Student: The target is an acylphosphatase from Pseudomonadota, or possibly one domain of it: MTQKEKNETCIHATVSGKVQGVFFRESVRKKAEELQLTGWVKNLSHGDVELVACGERDSIMILTEWLWEGPPQAAVSNVNWEEIVVEDYSDFRVR

The starting design is a 75-residue minibinder: SEEELEKLLKFFRKFLKRRFKKKAKQKGIKMSDEEIEEKVEAILKSVKEERKKNPDMSVQEMQKLVHALFLEAIQ

This is the structural model for those sequences.
Amino acid sequence: MTQKEKNETCIHATVSGKVQGVFFRESVRKKAEELQLTGWVKNLSHGDVELVACGERDSIMILTEWLWEGPPQAAVSNVNWEEIVVEDYSDFRVR
Amino acid sequence: SEEELEKLLKFFRKFLKRRFKKKAKQKGIKMSDEEIEEKVEAILKSVKEERKKNPDMSVQEMQKLVHALFLEAIQ
């Protein structure tokens, strides 16, 4: 396993609205790769999208603002996120 | 701090300009760059004013306010 060596920020986020079945998870993965973030994204059974993202603070801020927009077919109604203890991931995966 | 707030407002400005342009295209509405700038700056002014009233506002709360004001502005 590769450990990140830089000062990193990790967040846990939940995105609500019309966010499943609209390519939200893949769009998050592509955005995370552009921002050099690691972690994961998955659908929750009750309709929300859940994710963890780790990387540089400025990149995390860009991601959290973008989550409010989402991909074209999404209709985001809410985003909640919080900083969490740093976790080591080697990539960003859809789960 | 004032420096951190100004950095955050720069993030909001960039994303708001892009969102207004995209939404106007989706609705078939012509909006000049000047009209978009005026709407964006009005939203940012409201966020700054609310932050002065509520100094404990988190980044998350400001993002929620920005989103709500954006939706109102594109009606």

Where do they meet?

Tutor: At a target helix bearing M61, I62, T64, E65, W66, W68 and E69, the loop after it, and the strand from S77 to W81. The binder's first helix faces mainly I62, E65 and E69, while its third helix meets T64, E65, W68, N80 and W81. All structures and binding outcomes here are computed, not measured. Each trial mutates the binder and is compared with the parent, the best design so far.

Student: The first trial is L8->M/Q60->M/Q63->L. What do those residues touch?

Tutor: L8 grazes target M61. Q60 rests on target N80 and W81, hydrogen bonding to the W81 backbone, and Q63 hydrogen bonds to target T64, E65 and W81. The predicted effect is negative. The binder shifts, with M8 on target M61, M60 on R57, W81 and E83, and L63 on M61 and W81. Hydrophobic contact probably fails to repay the glutamines' lost hydrogen bonds.

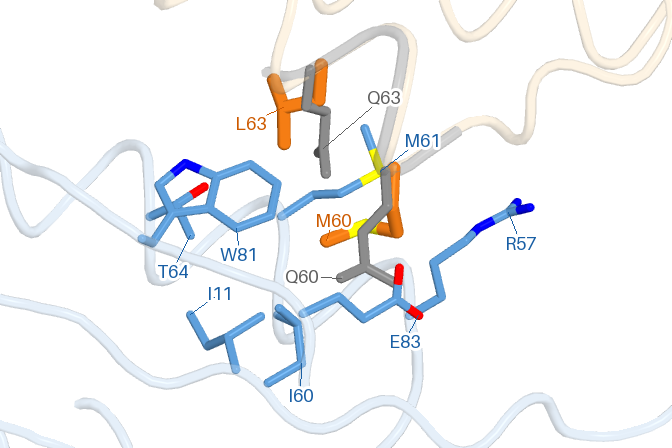
Q60->M/Q63->L near target R57, M61, W81 and E83, with the old binder laid onto the new pose, old side chains gray, new ones orange and target residues blue. Here and below, any dashes link polar atoms that lie close in one sampled model; the text counts only contacts that most of the models share.

Student: What about F15->M/Q60->G?

Tutor: F15 lies against target I62 and E65, and Q60 holds the strand. This pair is expected to hurt badly. M15 keeps only E65, and G60 hardly reaches W81. Glycine has no side chain to bond with the strand and tends to destabilize helices, so it may be the costlier change.

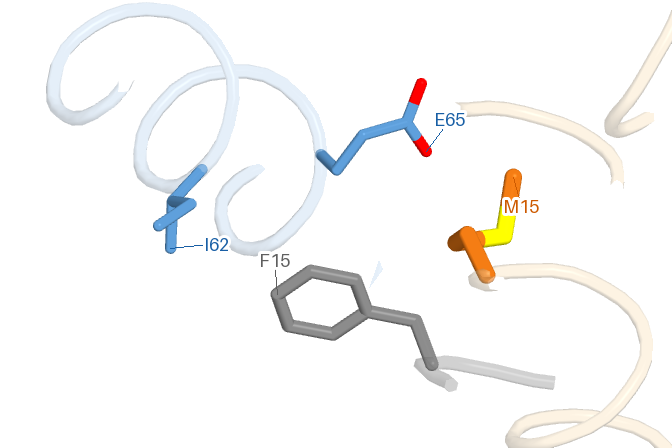
F15->M beside target I62 and E65.

Student: And K7->Q/F15->Y/Q60->L?

Tutor: K7 brushes target D58, F15 covers I62 and E65, and Q60 bonds to the W81 backbone. The predicted effect is strongly negative. The binder cannot be placed reliably, so there are no new contacts to interpret, though leucine could not make the glutamine's hydrogen bond.

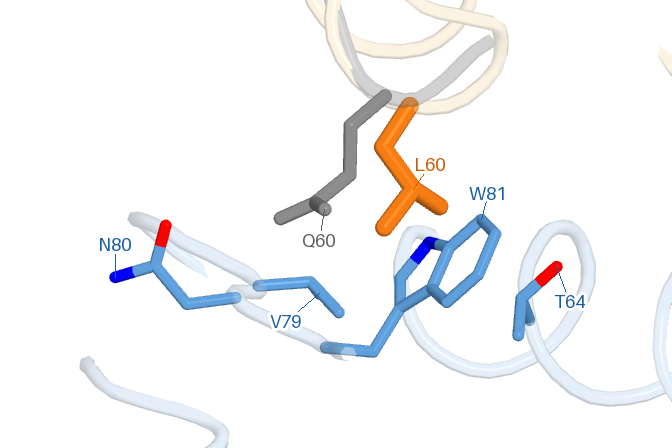
Q60->L near target V79, N80 and W81, with the variant laid onto the parent's pose.

Student: How does F15->G/R19->A/K48->R fare?

Tutor: F15 and R19 rest on the target helix, R19 at E69, while K48 in the binder's second helix has no lasting contact. The trio is expected to hurt considerably. None of the new residues engages the target, and binder Q63 loses its bond to E65. Trimming two nearby side chains together may remove too much support, but neither can be blamed alone.

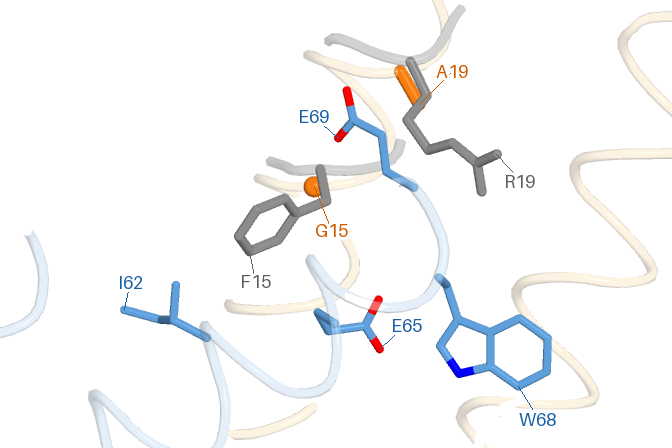
F15->G/R19->A facing target I62, E65, W68 and E69.

Student: What happens with F11->A/F12->K/H67->R?

Tutor: F11 sits on target I62, F12 on E65 and H67 on W68. The predicted effect is large and negative. K12 forms a salt bridge with E65 and R67 lies on W68 and S77, but A11 touches nothing steadily, and binder K22 loses its salt bridge to E69. A new charge pair apparently cannot replace the phenylalanines' packing.

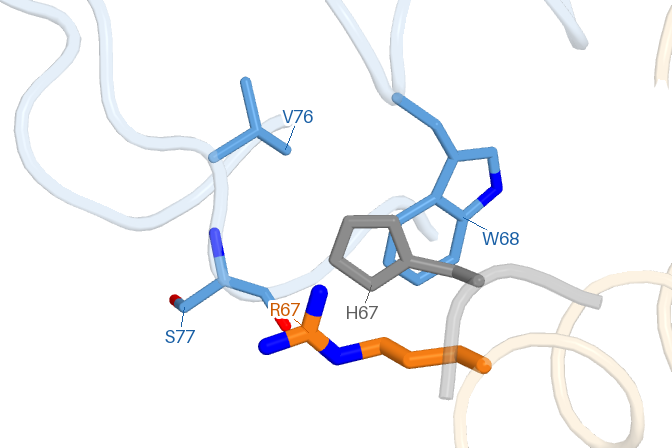
H67->R beside target W68, V76 and S77.

Student: Next is F15->I/K64->R.

Tutor: F15 contacts target I62 and E65, while K64 lies along W68 and hydrogen bonds to N80. These mutations are expected to hurt. I15 only skims E65, whereas R64 keeps the lysine's contacts and adds bonds to N78 and the V79 backbone. The contacts don't settle the cause, but extra hydrogen bonds evidently guarantee nothing.

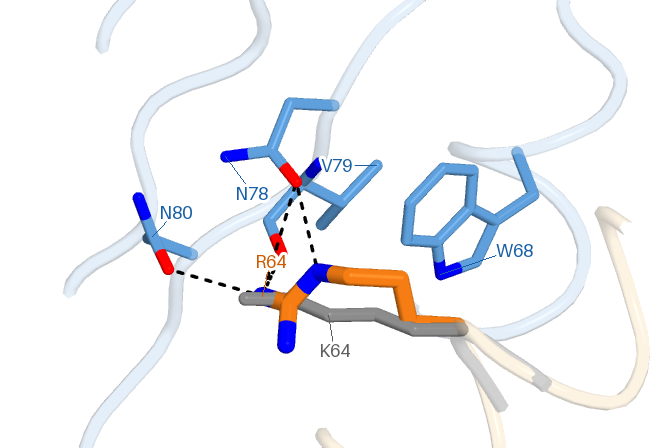
K64->R near target W68, N78, V79 and N80.

Student: What about R19->A/Q60->F/Q63->K?

Tutor: R19 leans on target E69, Q60 bonds to the W81 backbone, and Q63 to T64, E65 and W81. The predicted effect is severely negative, and no dependable binding pose emerges. Losing both glutamines is a plausible cause: phenylalanine lacks polar groups, and lysine can donate hydrogen bonds but cannot accept them as an amide does.

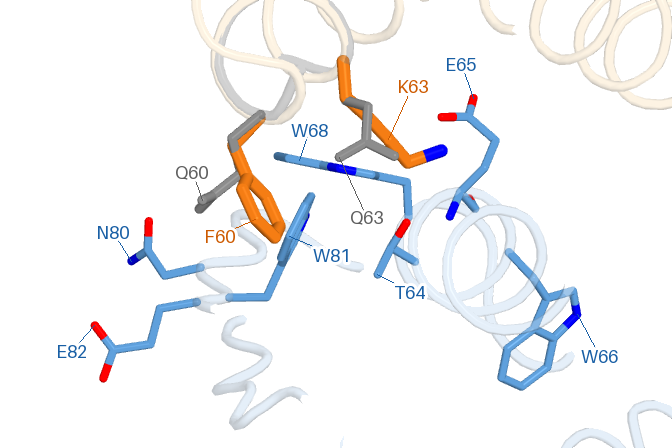
Q60->F/Q63->K near target T64, E65, N80 and W81, with the variant laid onto the parent's pose.

Student: And F15->W/Q63->R?

Tutor: F15 sits over target I62 and E65, and Q63 links T64 and E65 with W81. This is expected to hurt greatly, again leaving the binder's placement uncertain. Arginine might seem a natural partner for E65, but both replacements are larger and may crowd the interface.

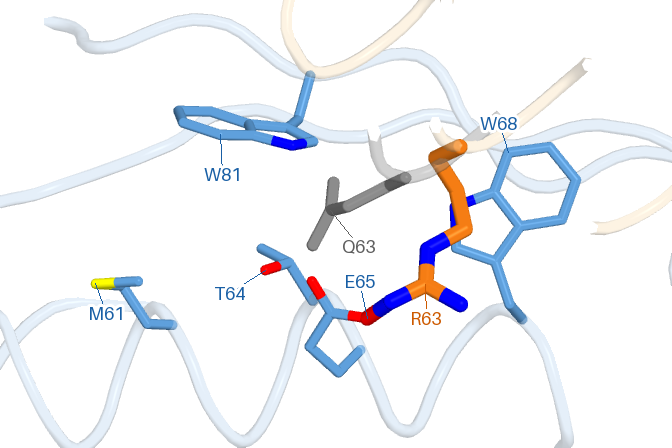
Q63->R among target M61, T64, E65, W68 and W81.

Student: How about R19->K/V59->H/K64->P?

Tutor: R19 touches target E69, V59 just reaches M61 and W81, and K64 contacts W68 and N80. The predicted effect is sharply negative. K19 loses contact, H59 packs against M61 and bonds to E65, and P64 keeps W68 but gives up N80. Proline also lacks the backbone NH a helix needs, making it a likely culprit.

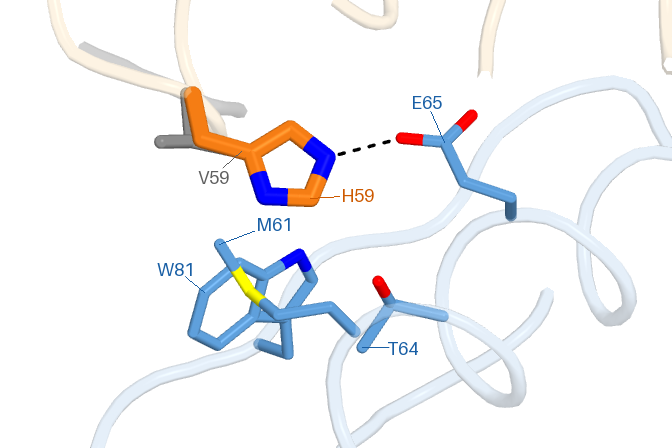
V59->H near target M61, T64, E65 and W81.

Student: What does F11->L/V59->M/H67->N do?

Tutor: In the parent, F11 meets target I62, V59 grazes M61 and W81, and H67 rests on W68. The predicted effect is positive, so this becomes the parent. L11 spans M61, I62 and E65, M59 settles against M61 and W81, and N67 stays on W68. Leucine and the longer, flexible methionine seem to fit this largely hydrophobic patch better, though the credit cannot be divided.

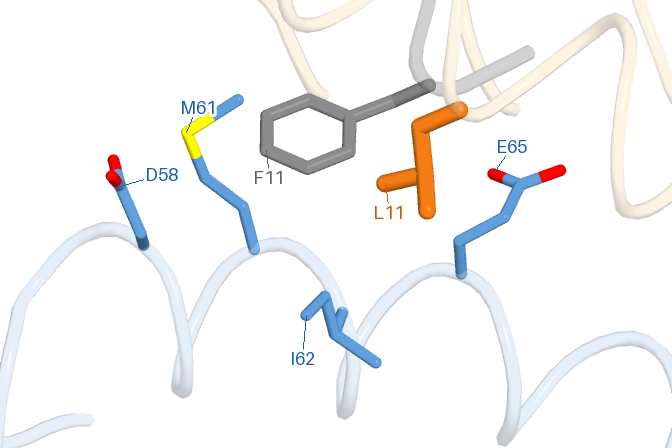
F11->L beside target D58, M61, I62 and E65.

Student: From that parent, what about E4->Q/L11->R/V66->T?

Tutor: E4 forms a salt bridge with target R57, L11 covers M61, I62 and E65, and V66 brushes E65. The combination is expected to hurt. Q4 and T66 lose contact. R11 pairs with E65 and still touches I62 but leaves M61, and binder Q63 loses its E65 bond. Arginine may compete for that glutamate while covering the hydrophobic patch less well.

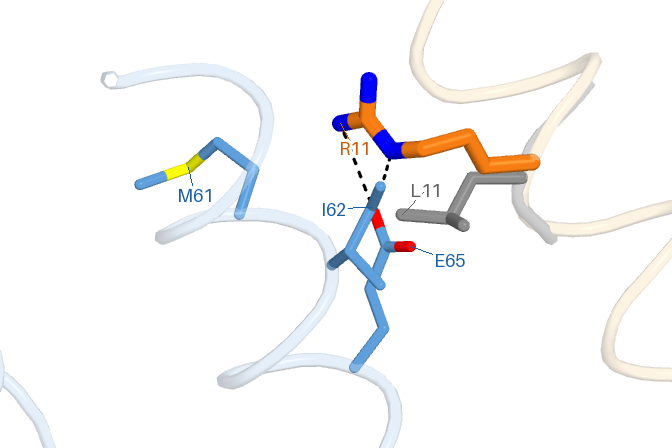
L11->R facing target M61, I62 and E65.

Student: And E4->L/R19->G/N67->R?

Tutor: E4 pairs with target R57, R19 lies on E69, and N67 on W68. The predicted effect is roughly neutral, and the parent stays. L4 finds M61, G19 touches nothing, and R67 keeps W68 while bonding to the V76 backbone. Gains may offset losses, or these positions may simply be tolerant here.

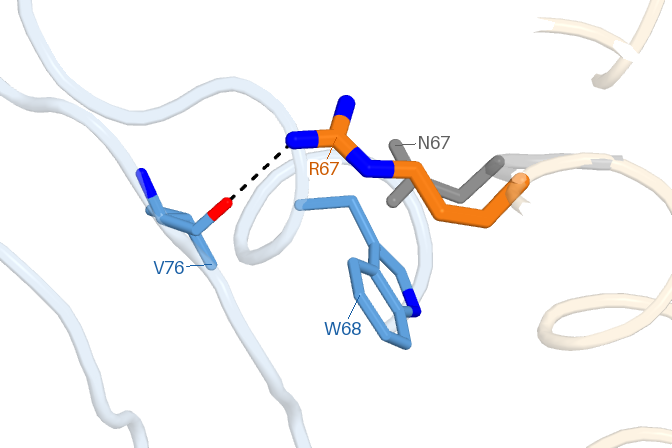
N67->R beside target W68 and V76.

Student: What about F12->W/Q60->Y?

Tutor: F12 lies on target E65, and Q60 contacts N80 and W81, including the W81 backbone. Here the predicted effect is negative. W12 adds a hydrogen bond to E65, and Y60 packs on N80 and W81 and bonds to N80. However, the backbone bond disappears and binder K64 leaves W68, which may outweigh those gains.

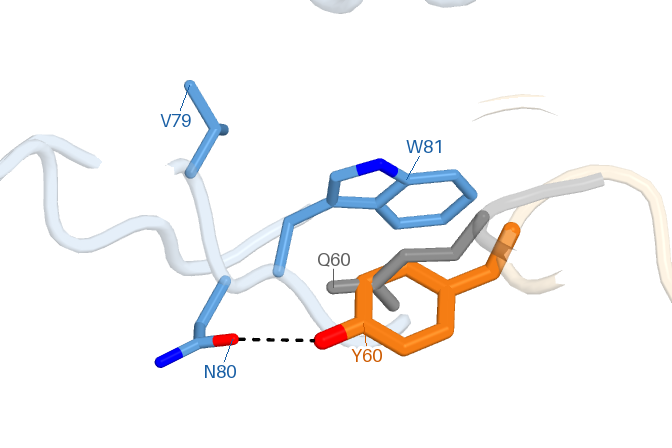
Q60->Y near target V79, N80 and W81.

Student: How does F15->G/Q60->N/N67->H turn out?

Tutor: In this parent F15 rests on target E65 and W66, Q60 bonds to the W81 backbone, and N67 touches W68. These mutations are expected to help, and all are carried forward. G15 hardly touches E65, and the restored H67 lies on W68. N60 keeps its packing and bonds to the backbones of both V79 and W81, so the shorter amide seems well matched to the strand's edge. Binder R19 also gains a salt bridge with E65, and Q63 packs against W68.

Student: But wasn't F15->G in a trial that did badly?

Tutor: Yes, alongside R19->A and in a different parent. The ring is evidently dispensable here, perhaps because R19 now engages E65, though no trial isolates that.

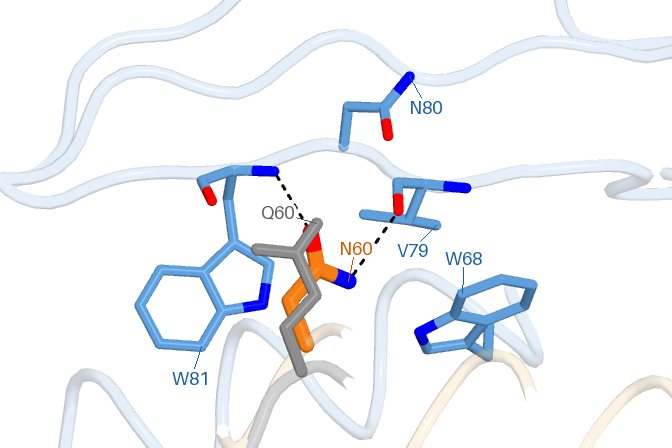
Q60->N beside target W68, V79, N80 and W81.

Student: What about F12->L/G15->A/Q63->M?

Tutor: F12 packs against target E65 and G15 skims it, while Q63 bonds to T64, E65 and W81 and touches W68. The predicted effect is heavily negative. L12 nearly loses E65, A15 contacts it, and M63 rests on T64 and E65 without hydrogen bonds. Binder N60 also loses the V79 backbone. Methionine resembles glutamine in size, which suggests the missing amide matters.

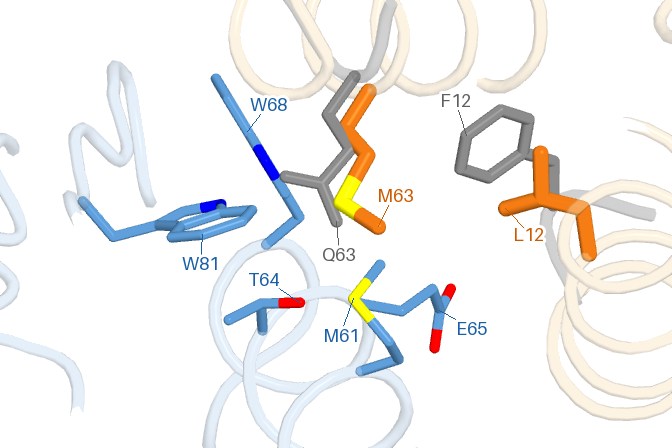
F12->L/Q63->M near target M61, T64, E65, W68 and W81.

Student: And R18->W/N60->F?

Tutor: R18 lies against target E69 in a salt bridge, and N60 bonds to the V79 and W81 backbones. The pair is expected to hurt substantially. The binder moves, putting W18 on target W68 and E69, and F60 on target T9, I60, M61 and W81. Binder M59 comes off W81. The lost polar contacts probably helped fix the binder's position.

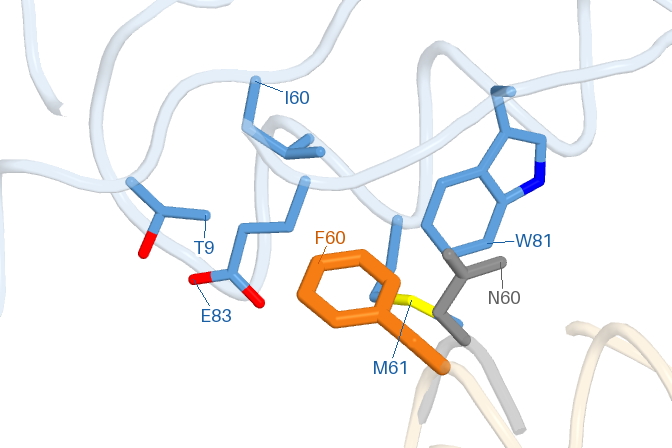
N60->F near target T9, I60, M61 and W81, with the old binder laid onto the new pose.

Student: What does K7->N/K23->N do?

Tutor: K7 now forms a salt bridge with target D58, while K23 has no steady partner. The predicted effect is positive, giving a new parent. Neither asparagine holds onto the target, although binder Q26 gains a hydrogen bond to the P72 backbone. A subtle adjustment of the first helix is possible, but the contacts don't really explain the gain.

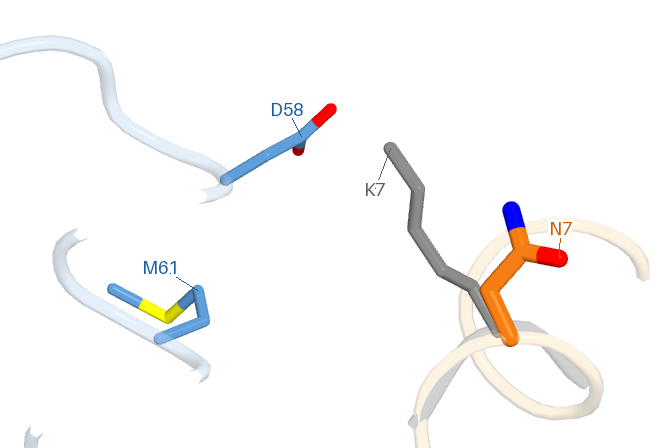
K7->N near target D58 and M61.

Student: How about F12->L/R19->Y/Q26->D?

Tutor: F12 rests on target E65, R19 pairs with E65 and lies on W68 and E69, and Q26 bonds to the P72 backbone. This is expected to hurt a great deal. L12 scarcely touches E65, Y19 contacts E69 and trades the E65 salt bridge for a hydrogen bond, and D26 loses contact. Binder K22 also loses the E69 backbone. Removing a positive charge and adding a negative one probably suits this acidic surface poorly.

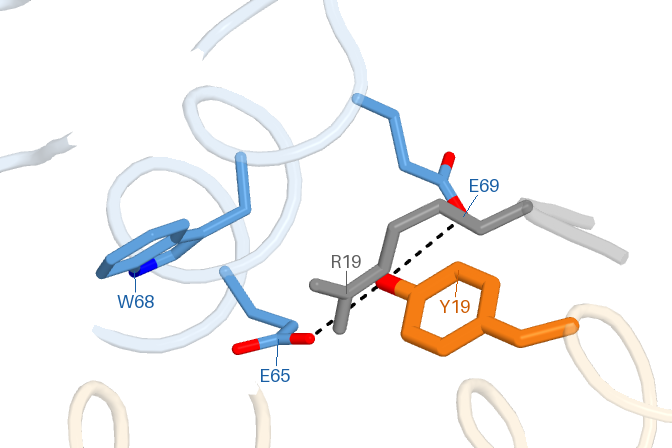
R19->Y facing target E65, W68 and E69.

Student: And N60->F/H67->Y?

Tutor: N60 bonds to the target's V79 and W81 backbones, while H67 lies on W68 and bonds to the V76 backbone. The predicted effect is strongly negative. Y67 keeps those contacts and adds S77, but F60 only packs against N80 and W81. Binder R19 slips off W68 and E69, and Q26 off P72. Losing the asparagine's backbone bonds is the likeliest cause.

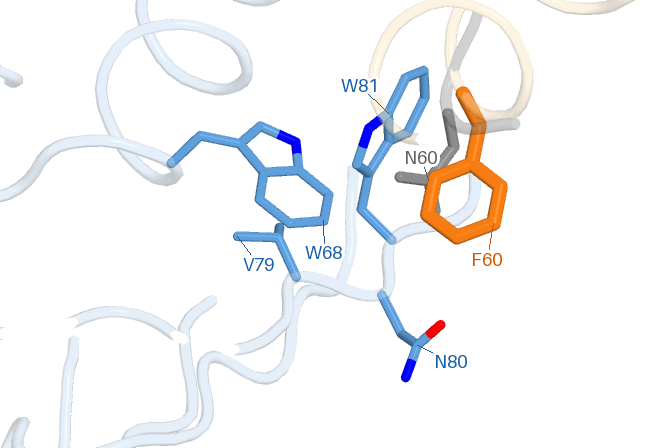
N60->F beside target W68, V79, N80 and W81.

Student: Which design is best overall?

Tutor: The parent that emerges from K7->N/K23->N: SEEELENLLKLFRKGLKRRFKKNAKQKGIKMSDEEIEEKVEAILKSVKEERKKNPDMSMNEMQKLVHALFLEAIQ

Relative to the start, it carries K7->N/F11->L/F15->G/K23->N/V59->M/Q60->N. It is predicted to bind far better, with a confidently modelled interface.

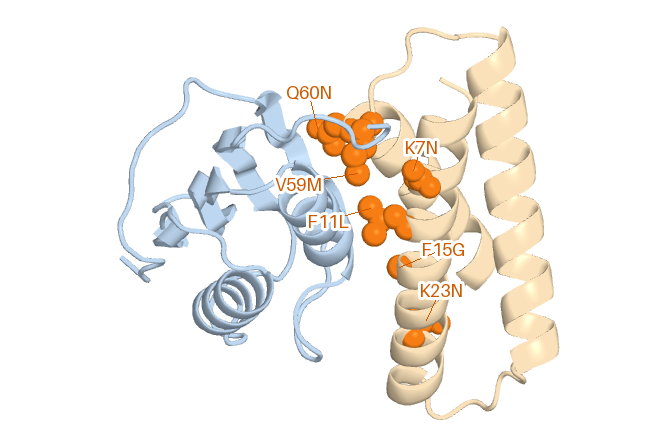
The whole final complex, with the target pale blue, the binder pale orange and side chains that differ from the start as orange spheres.

Student: So what does this target want from a binder?

Tutor: Since mutations come in groups, the lessons are inferences. The predictions favor small polar amides in the third helix: N60 for the backbone of target V79 and W81, and Q63 for target T64, E65 and W81. Every trial that replaces Q63, or puts glycine, a hydrophobic or an aromatic residue at binder position 60, is expected to hurt.

They also favor flexible hydrophobic side chains, L11 and M59, over target M61, I62 and W81, with F12 against E65. Binder K64 and H67 cover target W68, though position 67 tolerates some variation. Positive R18 and R19 suit target E69 and E65, while binder K22 and Q26 bond to the backbone around P72. Position 15 can be glycine in this setting.

The predictions argue against proline in the third helix, alanine or arginine at binder position 11, and giving up well-placed hydrogen bonds for more hydrophobic bulk.